# Shaping a minibinder against a DUF2203 family protein

The target was a DUF2203 family protein from Acidobacteriota: MPQRNPNQQKPRIFTLEEARQLVPWLMEASREAEARVFEIQQKAKDTRGAQTRSQRIIQYWAETVTKLGAEPKQPFTVDFDSGKDYFCWEYPEEDIYFRHDYHLGYAGRYRIEDSE

The starting minibinder: KNFLTKEEKEKLKKLAEEYGPEASFLVDAFIDVVEEIEEEIEEEEEEEDEEEEEEAREIIISGLKVFKKAFKGYSKELREFIEELIKRLA

Modelled complex:
């Protein structure tokens, strides 16, 4: 149960349901960011300018994920703090299927059981 | 320089709040990002602002397109307002 607005800081802890509710947005946001970066790289006349513009798109994606209270990793992976580990989502996964211990990172991902 | 007017930002927030807390969080996050972009553009009063302004407009339009697709099951009114914003910015 959220108790605070953005001006009262407290780490956001997600239930699996809360994290899953963000997946439709994450799917579309990641798809759009990837498509924009691809288009910029394909149409660029200036390689350095294309890298800068692409980095900005990725940075805005990451900033938005952070403002939602989750932790963006390399594009496009997102960790949701569950209070005891991370729920882990990676584009283009259609839902949240995985979790990993705080200390193991992505490499330690394992599948969430159906009843969780 | 404001890509979205204060009135437009308030209407987005209001429509999202009517739908639910997750939509509200997403819109608030988006508006925060838009305001950071607007602040960055305002701080740059130089000639190269035109190209950077176009880039910023494209990013904001992309964010609105994301909401249009993500919110299609939430509220027809919110989705229609987002379409109006995309058209005005394009």
């Amino acid at each position: 149960m959220p108790q605070r607005n953005p001006n009262q800081q407290k780490p956001r802890i997600f239930t699996l349901e809360e994290a899953r509710q963000l997946v439709p947005w994450l799917m579309e946001a990641s798809r759009e960011a990837e498509a924009r970066v691809f288009e910029i790289q394909q149409k660029a006349k200036d390689t350095r300018g294309a890298q800068t513009r692409s980095q900005r798109i990725i940075q805005y994606w990451a900033e938005t994920v952070t403002k939602l209270g989750a932790e963006p990793k390399q594009p496009f992976t997102v960790d949701f703090d569950s209070g005891k580990d991370y729920f882990c989502w990676e584009y283009p996964e259609e839902d949240i299927y995985f979790r990993h211990d705080y200390h193991l990172g992505y490499a330690g991902r394992y599948r969430i059981e159906d009843s969780e | 320089k404001n890509f979205l007017t204060k009135e437009e930002k308030e209407k987005l927030k209001k429509l999202a709040e009517e739908y639910g807390p997750e939509a509200s969080f997403l819109v608030d996050a988006f508006i925060d990002v838009v305001e950071e972009i607007e602040e960055e553009i305002e701080e740059e009063e130089e000639e190269e602002d035109e190209e950077e302004e176009e880039e910023a407009r494209e990013i904001i339009i992309s964010g609105l397109k994301v909401f249009k697709k993500a919110f299609k099951g939430y509220s027809k009114e919110l989705r229609e307002f987002i379409e109006e914003l995309i058209k005005r910015l394009a």

Every structure and every change in binding described here came from computation, with nothing measured in a lab.

## The binder's second helix

The first trial, E22F/F25V, scored below the starting design, which served as the reference. On the binder's second helix, Glu22 had rested against target Gln21, and Phe22 also reached Glu18 and Leu22. Val25 kept the contact Phe25 had made with target Leu68. Farther along, the salt bridge to target Lys67 passed from binder Glu36 to Asp32. The contacts did not reveal which mutation was costly.

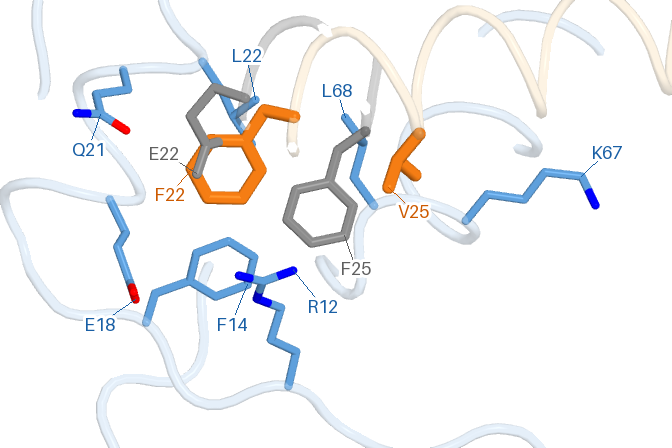
E22F/F25V near target Glu18, Gln21, Leu22 and Leu68, with old side chains in gray, new ones in orange and target residues in blue. Only one of the repeated predictions is pictured each time, with dashes for its possible hydrogen bonds; a bond that most other predictions lack is treated as absent in the text.

V33R gave a predicted loss. Binder Val33 had fitted against target Thr64 and Lys67, whereas arginine lay against Tyr60, close to the target's positive Arg56. Binder Ile37 and Glu40 both lost contact with Tyr60. Charge repulsion and crowding were plausible causes.

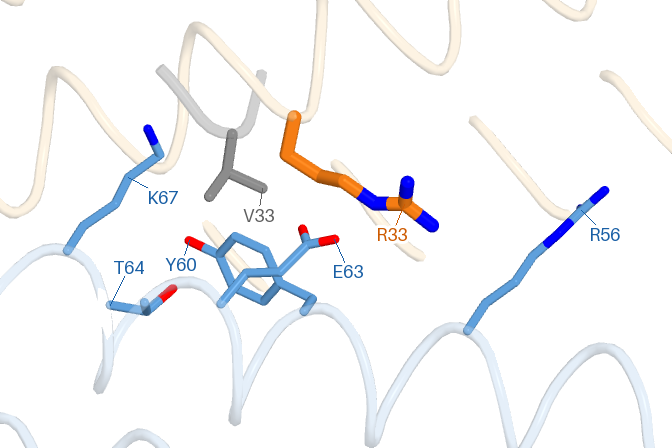
V33R with target Arg56, Tyr60, Thr64 and Lys67.

D32E/E36D scored above the starting design and became the reference. Binder Asp32 had only touched target Lys67, but the longer Glu32 added a salt bridge. Asp36, like the glutamate it replaced, paired with that lysine while sitting near the target's negative Glu63. Holding the lysine between two acids probably helped, though neither mutation was tried alone.

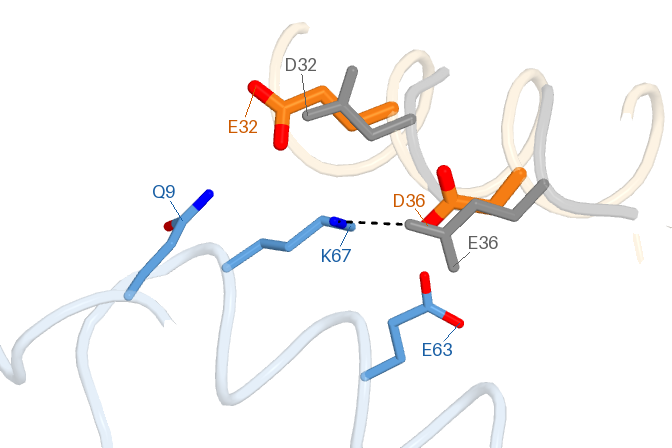
D32E/E36D with target Glu63 and Lys67.

E22D/I37Y brought a large predicted loss. Binder position 22 exchanged its contact with target Gln21 for one with Leu22 and a salt bridge to Arg12. Ile37 had leaned on target Tyr60, but Tyr37 met Arg56 instead. Binder Leu26 and Ala29 also parted from target Leu22 and Leu68, respectively, and that lost nonpolar packing may have outweighed the new contacts.

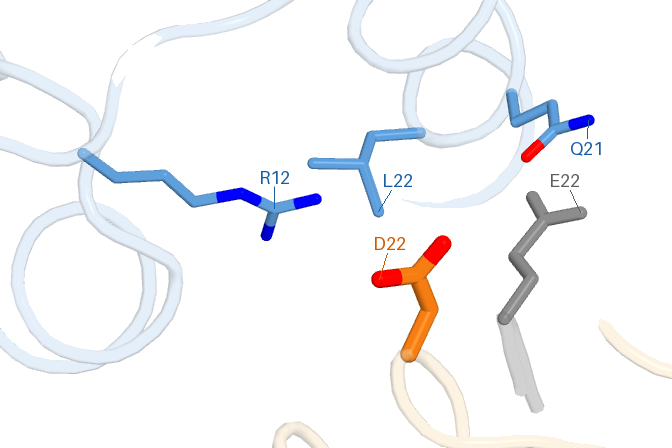
E22D with target Arg12, Gln21 and Leu22.

D36Y scored far below the reference. The binder's new tyrosine lay against target Tyr60 and Glu63, hydrogen bonding to Glu63 and the backbone of Arg4. It gave up the salt bridge to target Lys67, however, suggesting that an acid was worth more here than extra contact area.

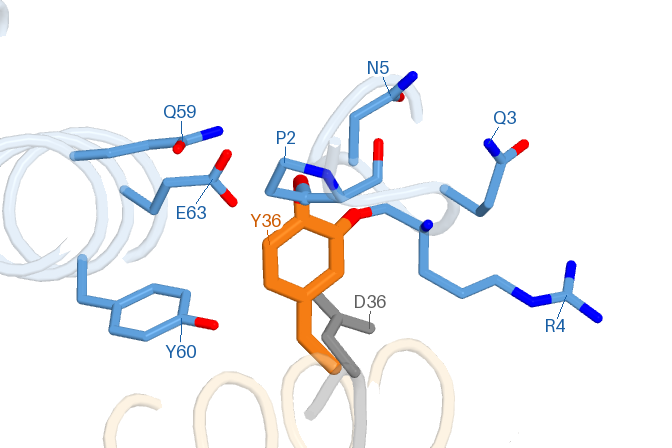
D36Y with target Arg4, Tyr60 and Glu63.

## The amino terminus and the third helix

K1N left predicted binding about the same. Neither lysine nor asparagine made lasting contact with the target from this loop at the start of the binder.

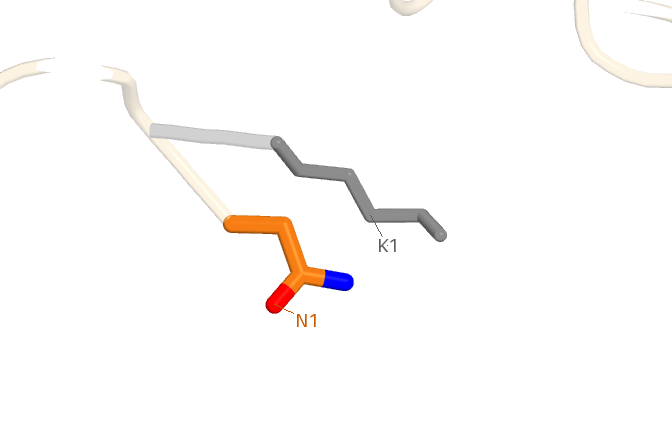
K1N, with no target residue near enough to draw.

E52L/E55Q, on the binder's third helix, scored level with the reference. Leu52 settled against target Arg56, which Glu52 had only grazed. Gln55 replaced the salt bridges from Glu55 to target Arg53 and Arg56 with hydrogen bonds to the Arg53 backbone and to Arg56. This patch seemed to accept neutral partners as readily as charged ones.

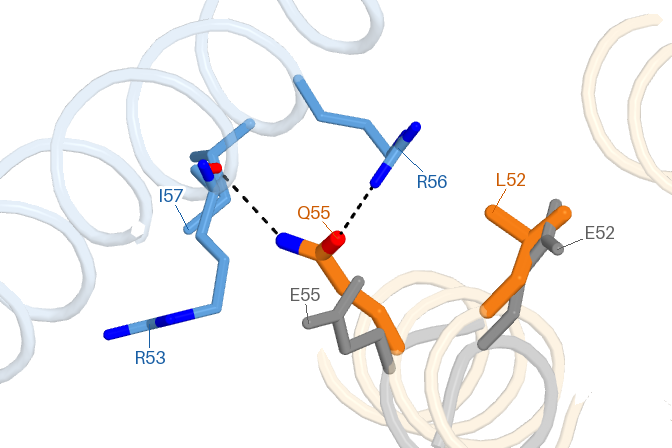
E52L/E55Q with target Arg53, Arg56 and Ile57.

I59M made no appreciable difference to the prediction. Binder Ile59 had touched target Arg56 and Tyr60, while methionine touched Ile57 and Tyr60. One aliphatic side chain apparently stood in for another against the ring.

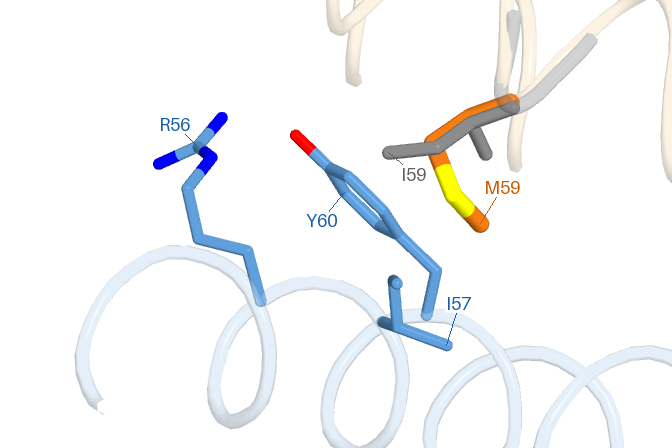
I59M with target Arg56, Ile57 and Tyr60.

With V66I came a predicted loss. Isoleucine met the same target residues as valine: Trp25, Glu28, Ala29 and Glu32. But binder Ser62 lost its hydrogen bond and packing with target Glu32, which paired with binder Lys69 instead. One extra carbon may have been enough to upset a close fit.

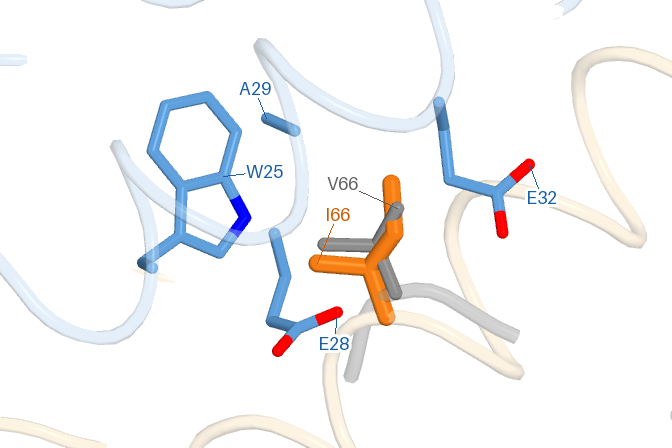
V66I with target Trp25, Glu28, Ala29 and Glu32.

I59Y scored below the reference. Tyrosine kept isoleucine's contact with target Tyr60, left Arg56, and hydrogen bonded to Thr64 and the Tyr60 backbone. Meanwhile, hydrogen bonds from binder Glu40 to target Tyr60 and from binder Ser62 to target Glu32 disappeared. Since flexible methionine had been tolerated, the rigid ring was perhaps harder to accommodate.

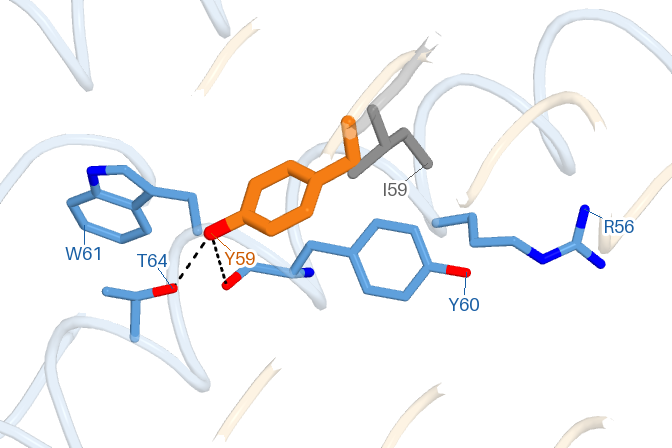
I59Y with target Arg56, Tyr60 and Thr64.

## The middle of the interface and the arginine patch

For A29Y/V33E, the predicted loss was large. Binder Ala29 had tucked against target Lys67 and Leu68, while Tyr29 spread over Tyr60, Thr64 and Lys67. Glu33 abandoned valine's contacts with target Thr64 and Lys67 for Tyr60, bringing a negative charge near Glu63. Added bulk, repulsion or both could have been responsible.

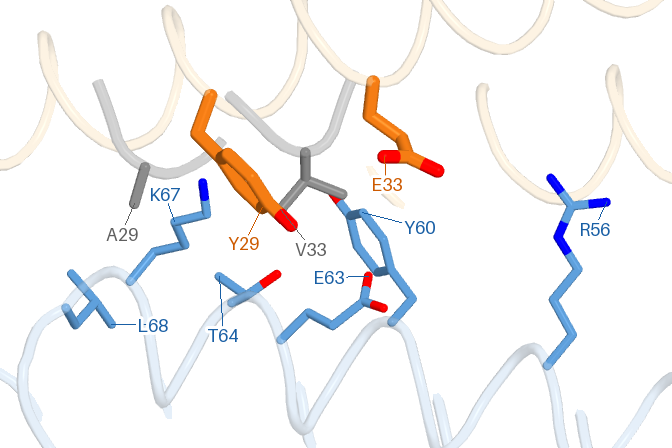
A29Y/V33E with target Tyr60, Glu63, Thr64, Lys67 and Leu68.

E52N/E55D roughly tied with the reference. Binder Asn52 remained at the fringe of target Arg56, and Asp55 preserved the salt bridges to Arg53 and Arg56. The long, flexible arginines could presumably reach a shorter acid.

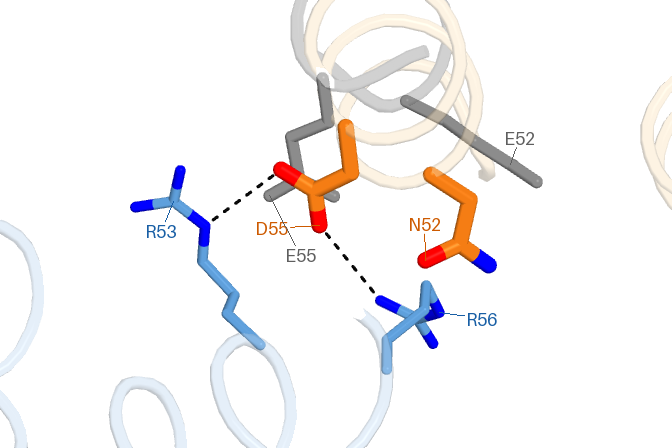
E52N/E55D with target Arg53 and Arg56.

L26Y/E32R fell far below the reference. Binder Leu26 had nestled among target Leu22, Trp25 and Leu68. Tyrosine gained a hydrogen bond to the Trp25 backbone but lost Leu22. Binder Arg32 bonded to the backbone of target Lys67, yet could not replace glutamate's salt bridge. Either sacrifice might have accounted for the result.

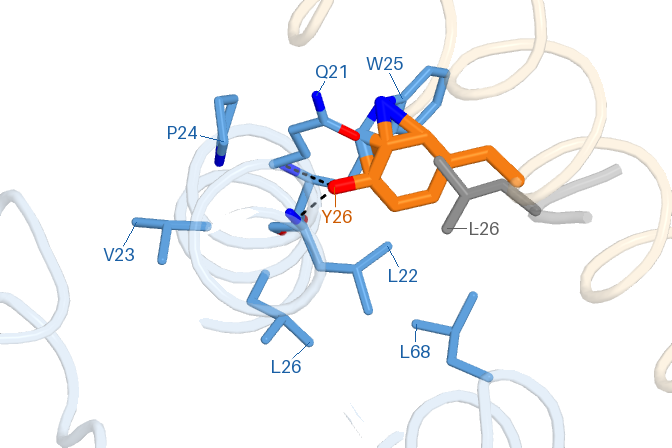
L26Y with target Leu22, Trp25 and Leu68.

E55Q on its own produced neither a predicted gain nor a loss. The binder's glutamine stayed against target Arg53 and Arg56 and hydrogen bonded to the Arg53 backbone. Glutamate's salt bridges thus appeared dispensable, even without a leucine at binder position 52.

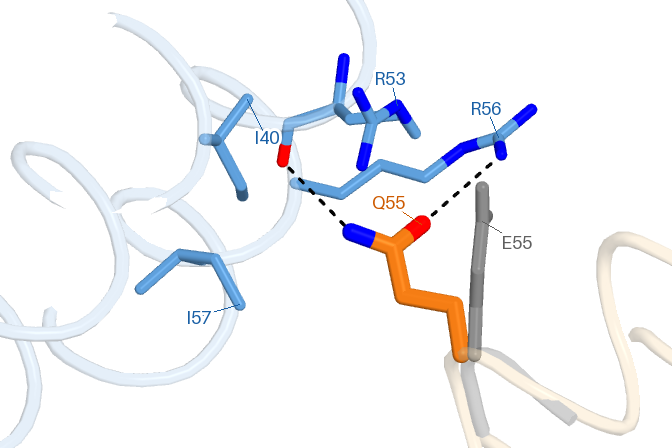
E55Q with target Arg53, Arg56 and Ile57.

## Around target Trp25 and the polar rim

F25E delivered a predicted gain and was carried forward. Binder Phe25 had lain against target Arg12 and Leu68. Glutamate still reached the leucine and formed a salt bridge with the arginine. Matching that charge probably explained the gain, which came despite a lost hydrogen bond between binder Glu40 and target Tyr60.

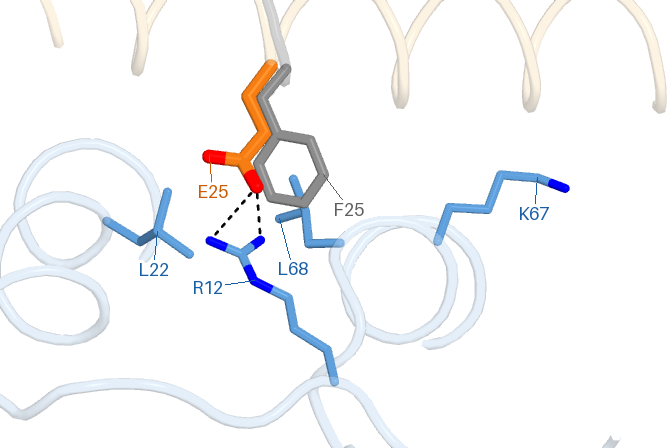
F25E with target Arg12 and Leu68.

E22T/A70V scored above this new reference and replaced it. Where binder Glu22 had only brushed target Gln21, threonine sat against it and made a hydrogen bond. Val70 offered more nonpolar surface than alanine to the same target residues, Trp25 and Glu28, and binder Lys69 gained a salt bridge to Glu28. The credit could have belonged to either mutation or both.

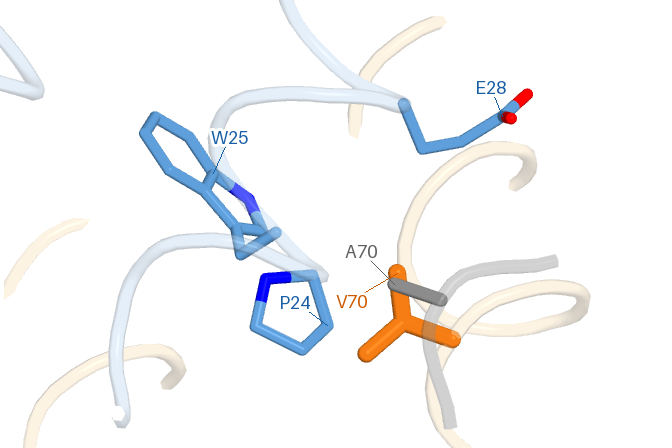
A70V with target Pro24, Trp25 and Glu28.

A large predicted loss followed L26H/E32N. Binder His26 retained target Trp25 and Leu68 but no longer reached Leu22, and neutral Asn32 touched target Lys67 without a salt bridge. Binder Thr22 also let go of target Gln21. As with L26Y/E32R, nonpolar packing and a charge pair were disturbed together, so their costs could not be separated.

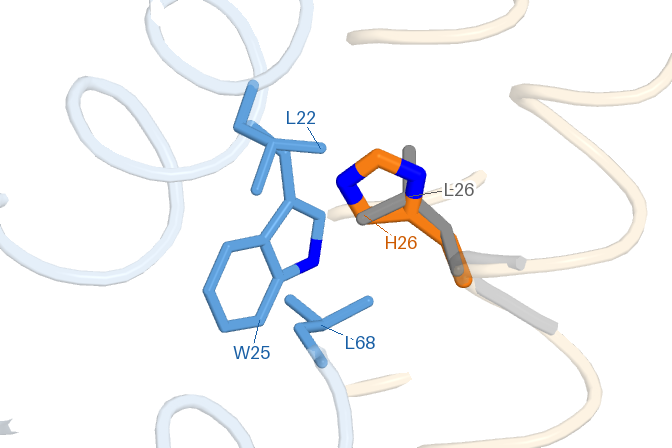
L26H with target Leu22, Trp25 and Leu68.

L26I/E58Q scored about even with the reference. Binder Ile26 held on to target Leu22 and Trp25 while losing Leu68. Gln58 scarcely reached target Arg36, with which Glu58 had formed a salt bridge. Neither lost contact seemed essential.

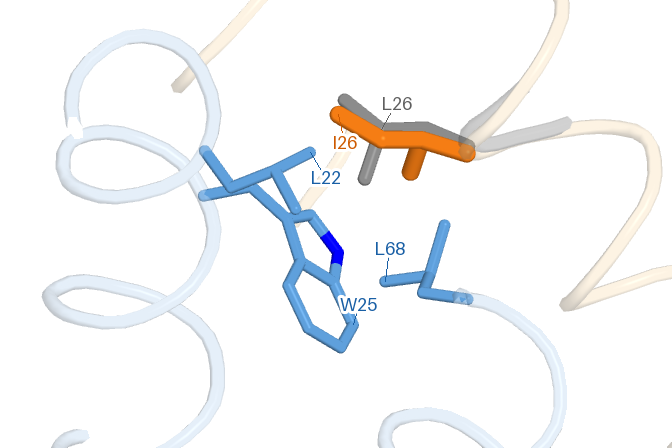
L26I, from L26I/E58Q, with target Leu22, Trp25 and Leu68.

L26I/E52Q also left the prediction essentially unchanged. Binder Ile26 again kept target Leu22 and Trp25 without Leu68, and Gln52 was as marginal to target Arg56 as glutamate had been. Both trials suggested that a branched aliphatic residue could substitute for the binder's Leu26.

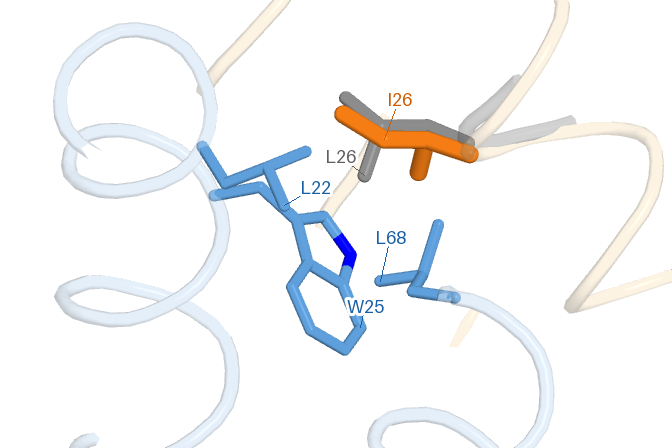
L26I, from L26I/E52Q, with target Leu22, Trp25 and Leu68.

## The interface as a whole

The best design carried E22T/F25E/D32E/E36D/A70V and scored far above the start, with a confidently predicted interface.

Its sequence: KNFLTKEEKEKLKKLAEEYGPTASELVDAFIEVVEDIEEEIEEEEEEEDEEEEEEAREIIISGLKVFKKVFKGYSKELREFIEELIKRLA

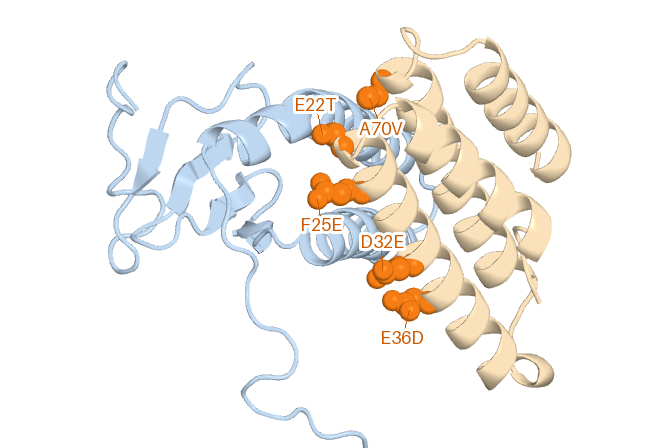
The final complex, with the target in pale blue, the binder in pale orange and side chains that differ from the start as orange spheres.

On the binder's second helix, the predictions favored compact nonpolar residues flanked by well-placed acids. That meant leucine or isoleucine at 26 against target Leu22 and Trp25, with Ala29, Val33 and Ile37 along the target's stretch from Tyr60 to Leu68. The preferred acids were Glu25 facing target Arg12, and Glu32 and Asp36 around target Lys67.

On the third helix, they favored isoleucine or methionine at 59 against target Tyr60, and valine at 66 with Ser62 bonded to target Glu32. Binder Val70 by target Trp25 and binder Thr22 by target Gln21 were favored as a pair. Binder positions 52, 55 and 58 tolerated losing their charge.

The predictions argued against a charge at binder position 33, extra bulk at 66, and designs that removed an acid from target Lys67. Every design that introduced an aromatic ring also scored lower, though most carried a second mutation. New contacts were generally a poor trade when they displaced existing packing or the charge pairing at that lysine.